Side-chain swaps in a minibinder for a KTSC domain

The starting design is a helical minibinder of 70 residues, and it has no reliably predicted way of sitting on its target, a KTSC domain-containing protein from an Acidobacteriaceae bacterium. Structures and outcomes here are computed rather than measured, with each effect reflecting how a model scores the predicted interface.

Target sequence: MHWRRLDSSVFRCAKYTDAERILYLLFRRGELYSYFGFPPRQYRDFLAADSQGQYFSQHIRGRFPYKHLSRRRPPRKPE

Starting binder: GEEEEEEFVARLRRMAKNDPPLRLYLMIYQIEEEVGGDEEEIERRMEEAMRRVDAEEEEARRRAAEEAAQ

Folding the sequences together gives this model.
């Protein structure tokens, strides 16, 4: 619906709508997170930040109820 | 291993039918499996996938509005 590509080394894309107030973040490492009750003002600030990865660490991570879905990485096998 | 990955993908397909964020996640997962490590090609296909999911949502919304107007 409102998927935006992010120019970021951490995130591939984000989706957000004012009506839902759910921020969806797709990480480049293959994880999808949904953050609930996310304010529209913070989404605008996130998009405008010089570093979205830093903004996430300082203002989003651990501050909102969330769900995530991740691909499991296979363990490395020594030869 | 492989059996767990196949079950995970099958679960994603069932969940994604009516969940556009999960639908995009599944599409990107499949792109990465097909393309491998070519990040530029992944990005190109991902942008196409994002446009397709947004268009499908817009079309679904238009259809629902037409039905509500009947």
């Amino acid at each position: 619906m409102h998927w935006r590509r992010l120019d970021s080394s951490v995130f591939r894309c984000a989706k957000y709508t004012d009506a839902e107030r759910i921020l969806y973040l797709l990480f480049r490492r293959g994880e999808l997170y949904s953050y609930f009750g996310f304010p529209p003002r913070q989404y605008r600030d996130f998009l405008a930040a010089d570093s979205q990865g830093q903004y996430f660490s300082q203002h989003i991570r651990g501050r909102f109820p969330y769900k995530h879905l991740s691909r499991r990485r296979p363990p490395r096998k020594p030869e | 291993g492989e059996e767990e990955e196949e079950e995970f993908v099958a679960r994603l397909r069932r969940m994604a039918k009516n969940d556009p964020p999960l639908r995009l996640y599944l599409m990107i997962y499949q792109i990465e499996e097909e393309v491998g490590g070519d990040e530029e090609e992944i990005e190109r296909r991902m942008e196409e996938a994002m446009r397709r999911v947004d268009a499908e949502e817009e079309e679904a919304r238009r259809r629902a509005a037409e039905e509500a107007a009947q």

Every swap is made in the binder, and each design is compared with the parent, the best design up to that point.

1. Q: What does valine in place of Ile28, in the second helix, do? A: The design scores far above the start and becomes the parent. A well-defined pose appears, with Val28 against Leu26 in a strand of the target. Both side chains are branched and nonpolar, so isoleucine's extra carbon may be too much for this spot, though there is no dependable earlier pose to check.

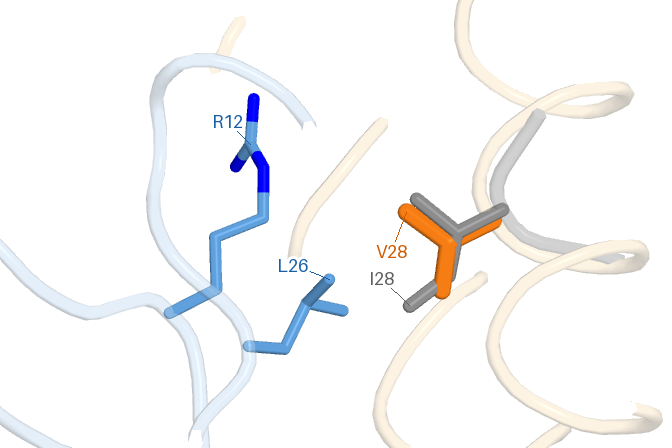
Valine in place of Ile28 near target Arg12 and Leu26, with the old side chain gray, the new one orange and target residues blue. Throughout, dashed lines are the polar contacts of just the one model drawn; a bond that most other predictions lack is treated as absent in the text.

2. Q: How does glutamate in place of Val28 fare? A: It scores far below the parent, and valine stays. The contact with target Leu26 gives way to an uncertain pose. Covering a charge with a leucine is costly, which suggests that this position needs to be nonpolar as well as small.

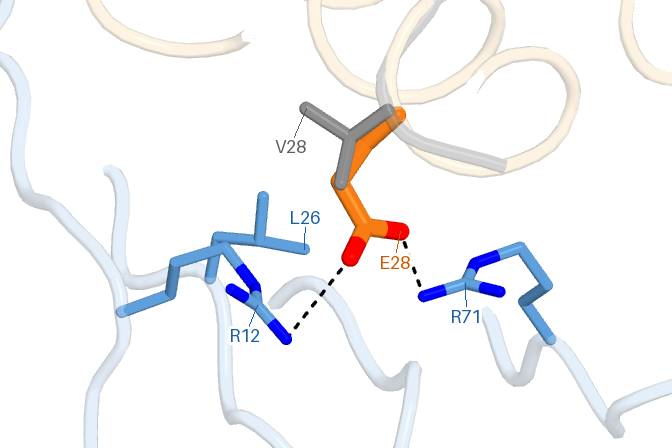
Glutamate in place of Val28, with target Arg12, Leu26 and Arg71.

3. Q: What about aspartate in place of Phe8, in the first helix? A: The two designs score about level, and the parent is kept. Phe8 only grazes target Ser70 and Arg71, while aspartate finds no lasting partner. Binder Tyr29 picks up target Arg73 as binder Tyr25 loses target Leu69. The ring seems to contribute little here.

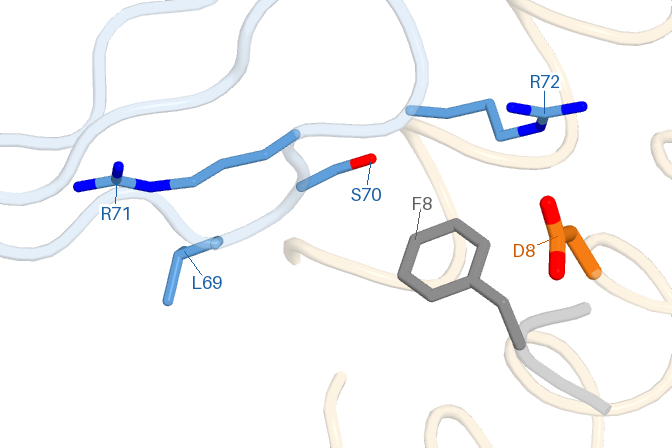
Aspartate in place of Phe8, beside target Leu69, Ser70, Arg71 and Arg72.

4. Q: What follows from glutamate in place of Met50, in the third helix? A: The score falls far below the parent's, so the swap is dropped. Met50 nestles among target Trp3, Arg4, Arg5 and Cys13, whereas the glutamate design has no settled pose. Despite the arginines, this site appears to want a flexible, nonpolar side chain.

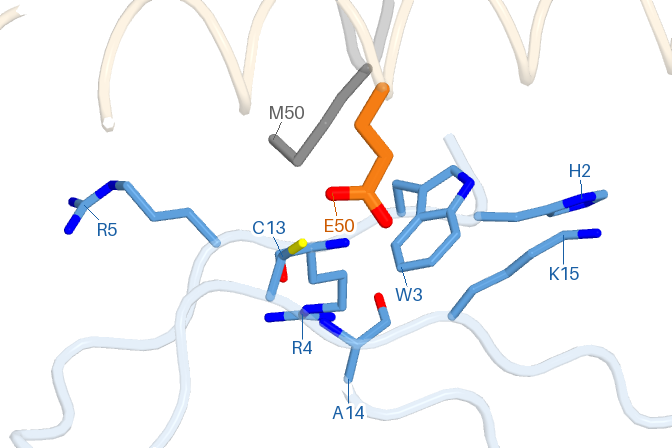
Glutamate in place of Met50, laid onto the parent's pose, with target Trp3, Arg4, Arg5 and Cys13.

5. Q: How does the second helix take arginine in place of Leu24? A: This design scores far below the parent and is set aside. Leu24 rests on target Trp3, and with arginine the model cannot place the binder with confidence. The swap probably spoils a hydrophobic contact while bringing positive charge toward an already basic surface.

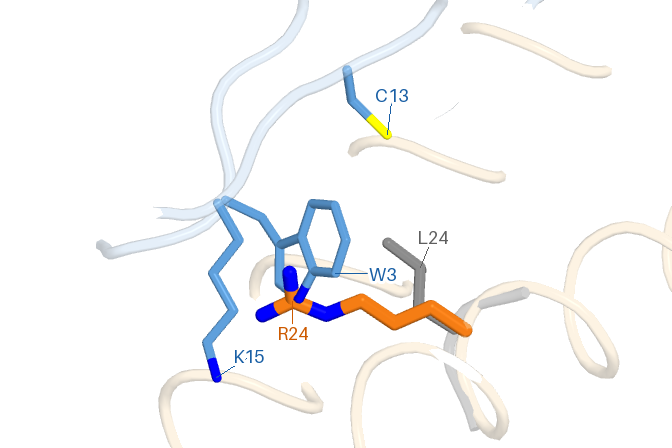
Arginine in place of Leu24, laid onto the parent's pose, with target Trp3, Cys13 and Lys15.

6. Q: And glutamine in place of Met46, in the third helix? A: The parent stays, since the design scores far below it. Met46 lies against target Arg5 and Arg12, and glutamine leaves the pose in doubt. The two side chains have similar reach, so the likely trouble is a polar amide tucked against the arginines' hydrocarbon stems.

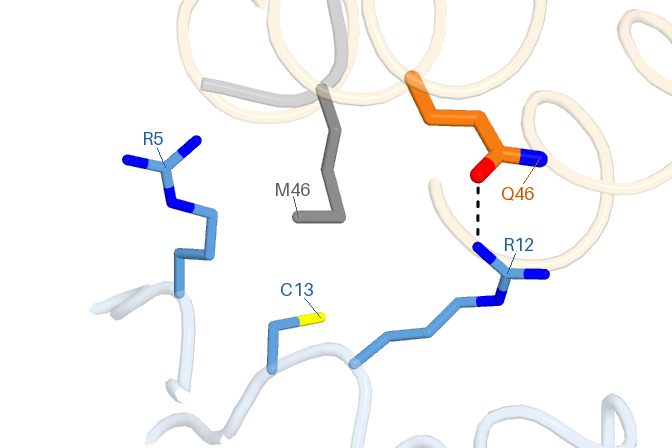
Glutamine in place of Met46, with target Arg5, Arg12 and Cys13.

7. Q: What comes of leucine in place of Gly1, at the binder's tip? A: The score is essentially unchanged, and glycine remains. Neither residue keeps contact with the target. Binder Glu33 gains a salt bridge to target Arg76, and binder Tyr25 loses a hydrogen bond to the backbone of target Arg71, but the swap offers no direct explanation for either.

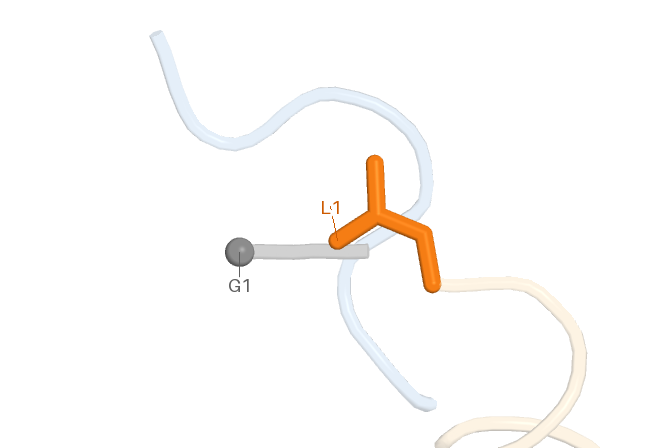
Leucine in place of Gly1, with the old binder laid onto the new pose and no target residue near enough to draw.

8. Q: What happens with tyrosine in place of Leu12, lysine in place of Glu39 and asparagine in place of Asp54? A: Together they score far below the parent, and none is kept. In the parent, Leu12 in the first helix meets target Leu69. On the third helix, Glu39 forms salt bridges with target Arg12 and Arg28, while Asp54 lies along target Met1, His2 and Trp3, hydrogen bonding to the backbone of the last two. The new pose is unreliable. Added bulk, reversed charge or weaker hydrogen bonds could each be responsible.

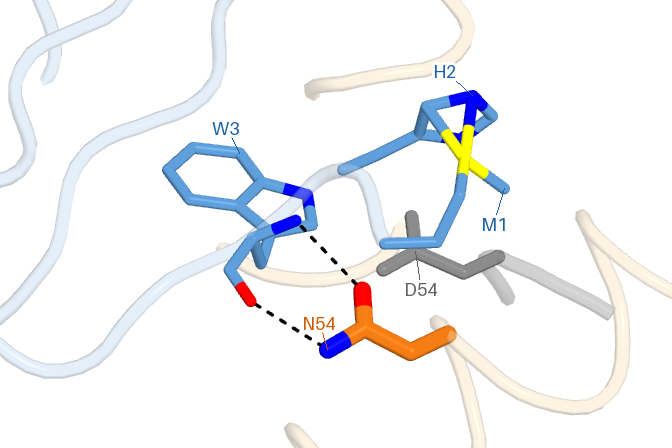
Asparagine in place of Asp54, with target Met1, His2 and Trp3.

9. Q: Where does aspartate in place of Glu43, in the third helix, leave the design? A: It scores above the parent and takes over that role. Glu43 forms salt bridges with target Arg5 and Arg28. Asp43 keeps both, adds target Arg12 and also leans on Arg5. Nearby, binder Ile42 now meets target Arg12, and binder Met46 reaches target Cys13. The shorter acid seems to let the helix settle more snugly into the arginine cluster.

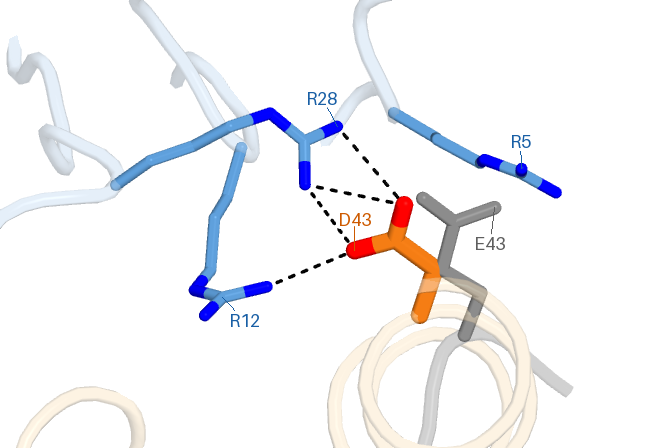
Aspartate in place of Glu43, with target Arg5, Arg12 and Arg28.

10. Q: What does tyrosine in place of the neighboring Ile42 do? A: The design lands far below the parent, and isoleucine stays. Ile42 sits against target Arg12, but tyrosine yields no trustworthy pose. Although aromatic rings can stack on arginine, this one may be too bulky for the space.

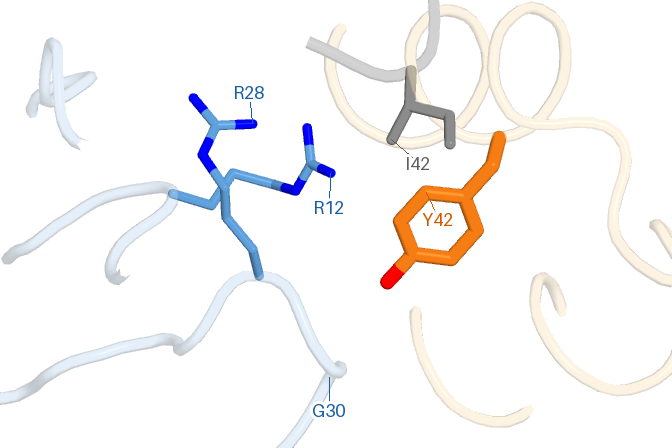
Tyrosine in place of Ile42, with target Arg12, Arg28 and Gly30.

11. Q: How does alanine in place of Glu47, in the third helix, compare? A: It scores below the parent and is not carried forward. Glu47 both lies against target Arg5 and pairs with its charge, and alanine does neither. Binder Asp54 also slips off target His2. The pose survives, so the salt bridge looks helpful without being essential.

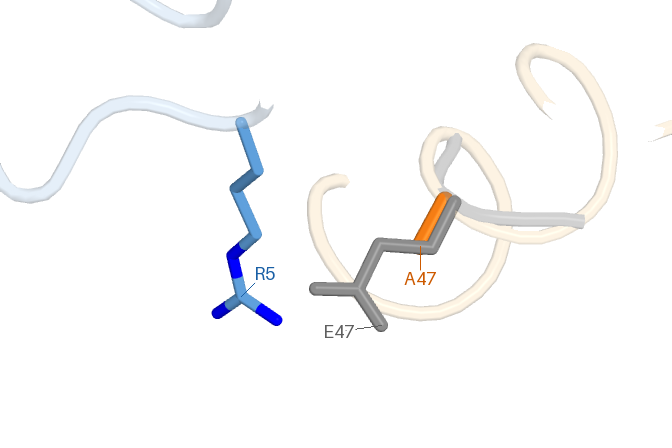
Alanine in place of Glu47, beside target Arg5.

12. Q: What about glutamate in place of Phe8, glycine in place of Pro21 and glutamate in place of Asp43? A: The combination scores below the parent, which stands. Position 8 loses its contact with target Arg71. Pro21, in the second helix, rests on target Trp3 and Tyr24, which glycine merely brushes, and Glu43 retains only the salt bridge to target Arg5. Binder Tyr25 loses its hold on target Leu26 and Gly30, though new contacts form elsewhere with target Trp3 and Lys15. The result fits the earlier preference for aspartate at 43, but the swaps cannot be separated.

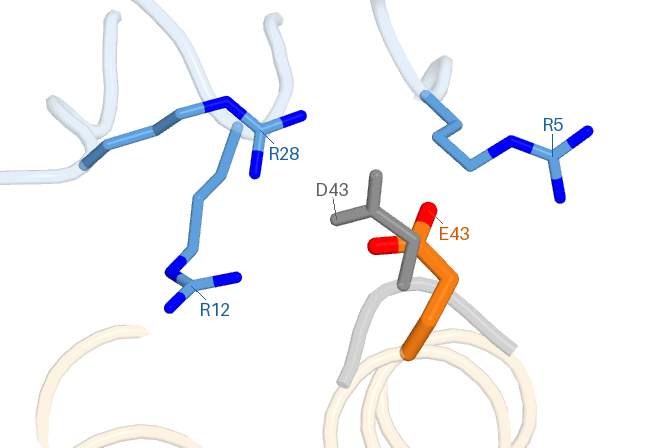
Glutamate in place of Asp43, with target Arg5, Arg12 and Arg28.

13. Q: What results from tyrosine in place of Pro21, glutamate in place of Ile42 and leucine in place of Glu57? A: The score drops far below the parent's, and all three are discarded. The parent has Pro21 on target Trp3 and Tyr24, and Ile42 on target Arg12. Glu57, in the third helix, pairs with target Lys15, albeit near the like charge of target Glu20. The new design has no clear pose. Crowding at 21, charge at 42 or the missing salt bridge might explain it.

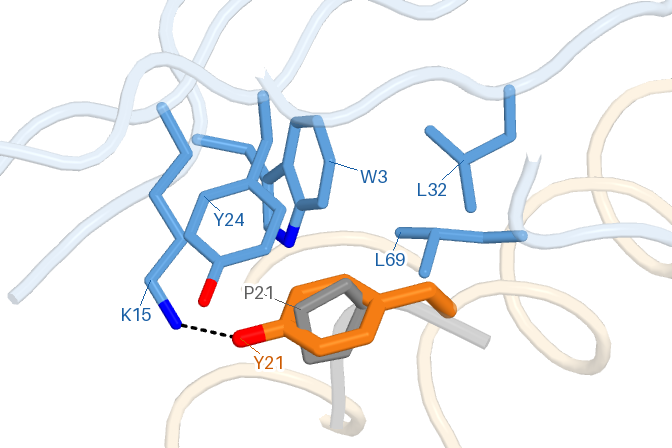
Tyrosine in place of Pro21, with target Trp3, Lys15, Tyr24, Leu32 and Leu69.

14. Q: How does valine in place of Met50 fare? A: It scores far below the parent, so methionine stays. Methionine's fit against target Trp3, Arg4, Arg5 and Cys13 is replaced by an uncertain pose. Being nonpolar is apparently not enough: valine is short, branched and less suited to a helix, and probably cannot fill the site.

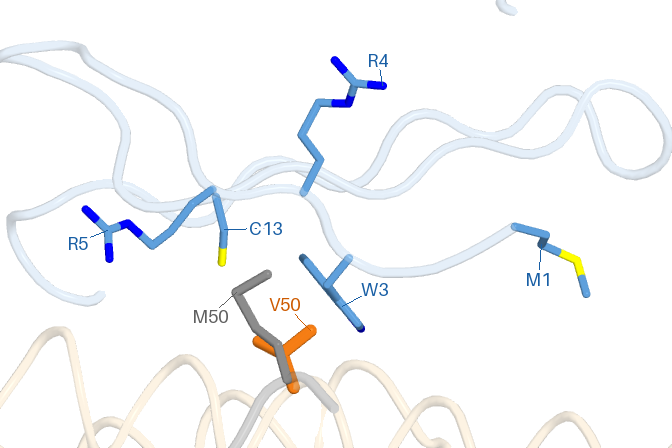
Valine in place of Met50, with target Met1, Trp3, Arg4, Arg5 and Cys13.

15. Q: What does valine in place of Glu4, in the first helix, bring? A: The design scores on a par with the parent and is not adopted. Glu4 has no regular partner, whereas valine touches target Pro74, and binder Tyr25 adds target Glu31. A small contact with the target's tail seems to count for little.

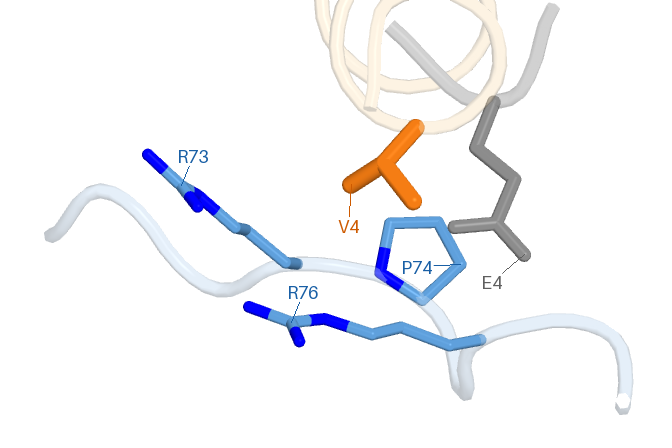
Valine in place of Glu4, with target Arg73, Pro74 and Arg76.

16. Q: What follows from lysine in place of Met15, histidine in place of Asp19 and glutamate in place of Gln30? A: This design scores above the parent and replaces it, carrying all three swaps forward. Positions 15 and 30, in the first and second helices, make no lasting target contact before or after. His19, in the loop between those helices, just reaches target Leu69. Binder Leu22 now rests on that leucine, binder Tyr25 gains target Glu31, and binder Glu57 is no longer close to target Glu20. The benefit may be indirect, and no single swap can be credited.

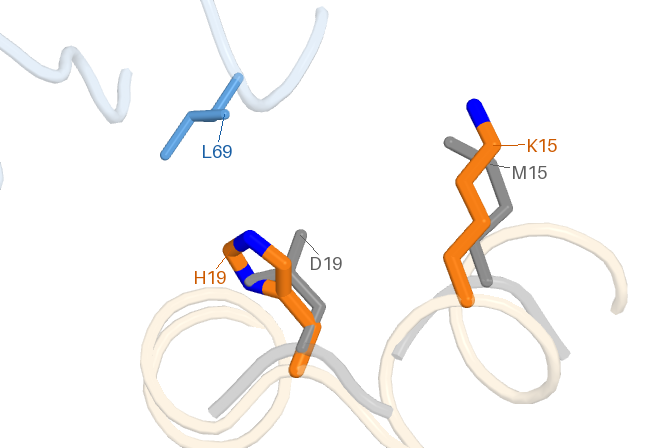
Histidine in place of Asp19 and lysine in place of Met15, with target Leu69.

17. Q: And asparagine in place of Glu39? A: It roughly ties with the parent, so glutamate remains. Salt bridges to target Arg12 and Arg28 become a hydrogen bond to Arg12. A neutral polar group seems sufficient, perhaps because binder Asp43 pairs with both arginines.

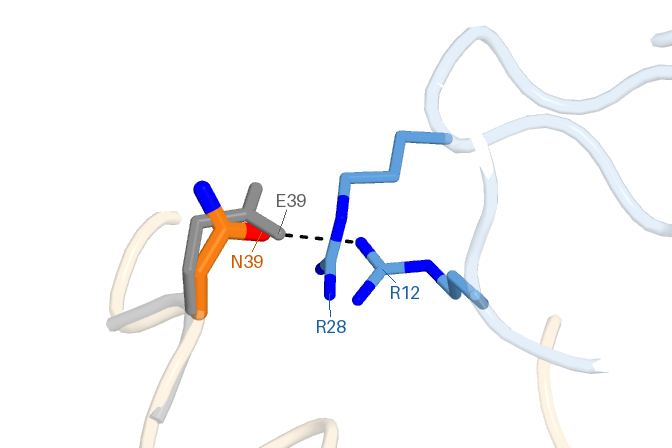
Asparagine in place of Glu39, with target Arg12 and Arg28.

18. Q: What comes of glutamine in place of Tyr25, alanine in place of Met46 and leucine in place of Glu47? A: The design scores below the parent and is left behind. Tyr25, in the second helix, spreads across target Leu26, Gly30, Glu31, Leu32 and Ser70 and hydrogen bonds to the backbone of Gly30 and Arg71. Glutamine keeps only the Leu26 contact and the Gly30 bond. Ala46 gives up target Arg5 and Cys13 and hardly reaches Arg12, while Leu47 loses target Arg5. Binder Val28 gains target Arg12 as binder Met50 loses target Arg4. No one loss can be blamed, but the pose holds, hinting that position 46 tolerates a small side chain better than a polar one.

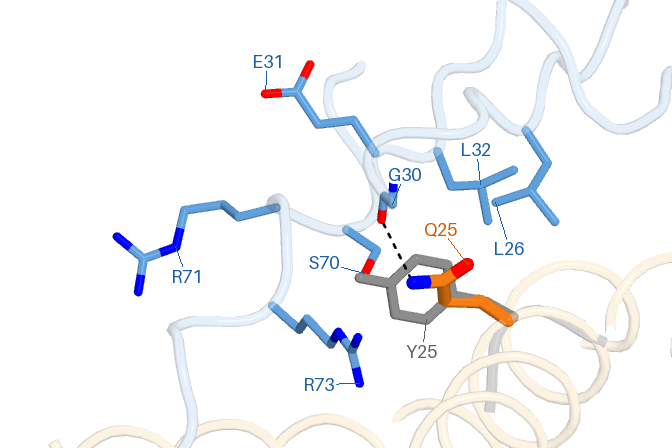
Glutamine in place of Tyr25, with target Leu26, Gly30, Glu31, Leu32, Ser70 and Arg71.

19. Q: What happens with tryptophan in place of Tyr29, tryptophan in place of Met50 and leucine in place of Arg61? A: They score far below the parent, which is retained. In the parent, Tyr29 in the second helix lies against target Arg73, Met50 fills its site by target Trp3, and Arg61 has no steady target partner. The new design lacks a dependable pose. Crowding at 50 is plausible given that position's sensitivity, but is not tested alone.

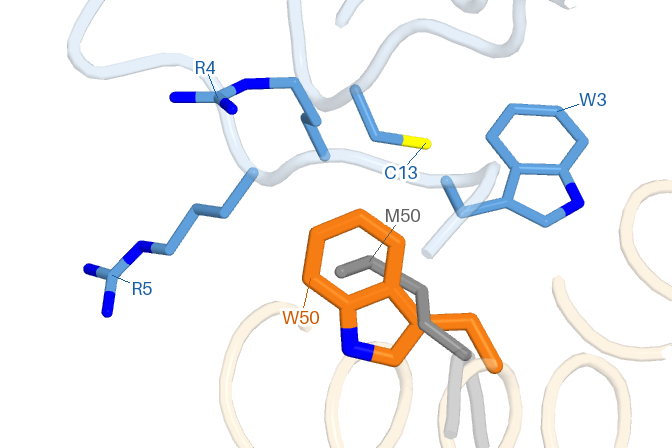
Tryptophan in place of Met50, with target Trp3, Arg4, Arg5 and Cys13.

The best overall is design 16, which scores far above the start and has a confidently predicted interface. It carries Val28, Asp43 and the jointly introduced Lys15, His19 and Glu30.

Final binder: GEEEEEEFVARLRRKAKNHPPLRLYLMVYEIEEEVGGDEEEIDRRMEEAMRRVDAEEEEARRRAAEEAAQ

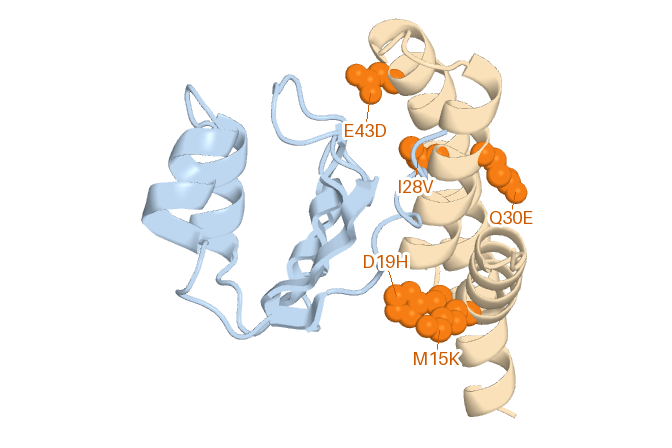
The final complex, with the target pale blue, the binder pale orange and side chains that differ from the start as orange spheres.

What does this target want from a binder? The predictions favor closely fitted nonpolar side chains on the second and third helices: valine at 28 against target Leu26, leucine at 24 against target Trp3, long and flexible methionine at 50 by target Trp3 and Cys13, and isoleucine at 42 and methionine at 46 against target Arg12. Binder Pro21, Tyr25 and Asp54 also make broad contacts, though they are changed only alongside other swaps.

Around these, the predictions favor acids facing the target's arginines, above all a short aspartate at 43 among Arg5, Arg12 and Arg28, supported by glutamate at 47. Position 39 accepts a neutral amide, and swaps at 1, 4 and 8 alone make little difference. What the predictions disfavor is charge at 24, 28 or 50, a polar amide at 46, and the wrong size: isoleucine at 28, tyrosine at 42 or valine at 50.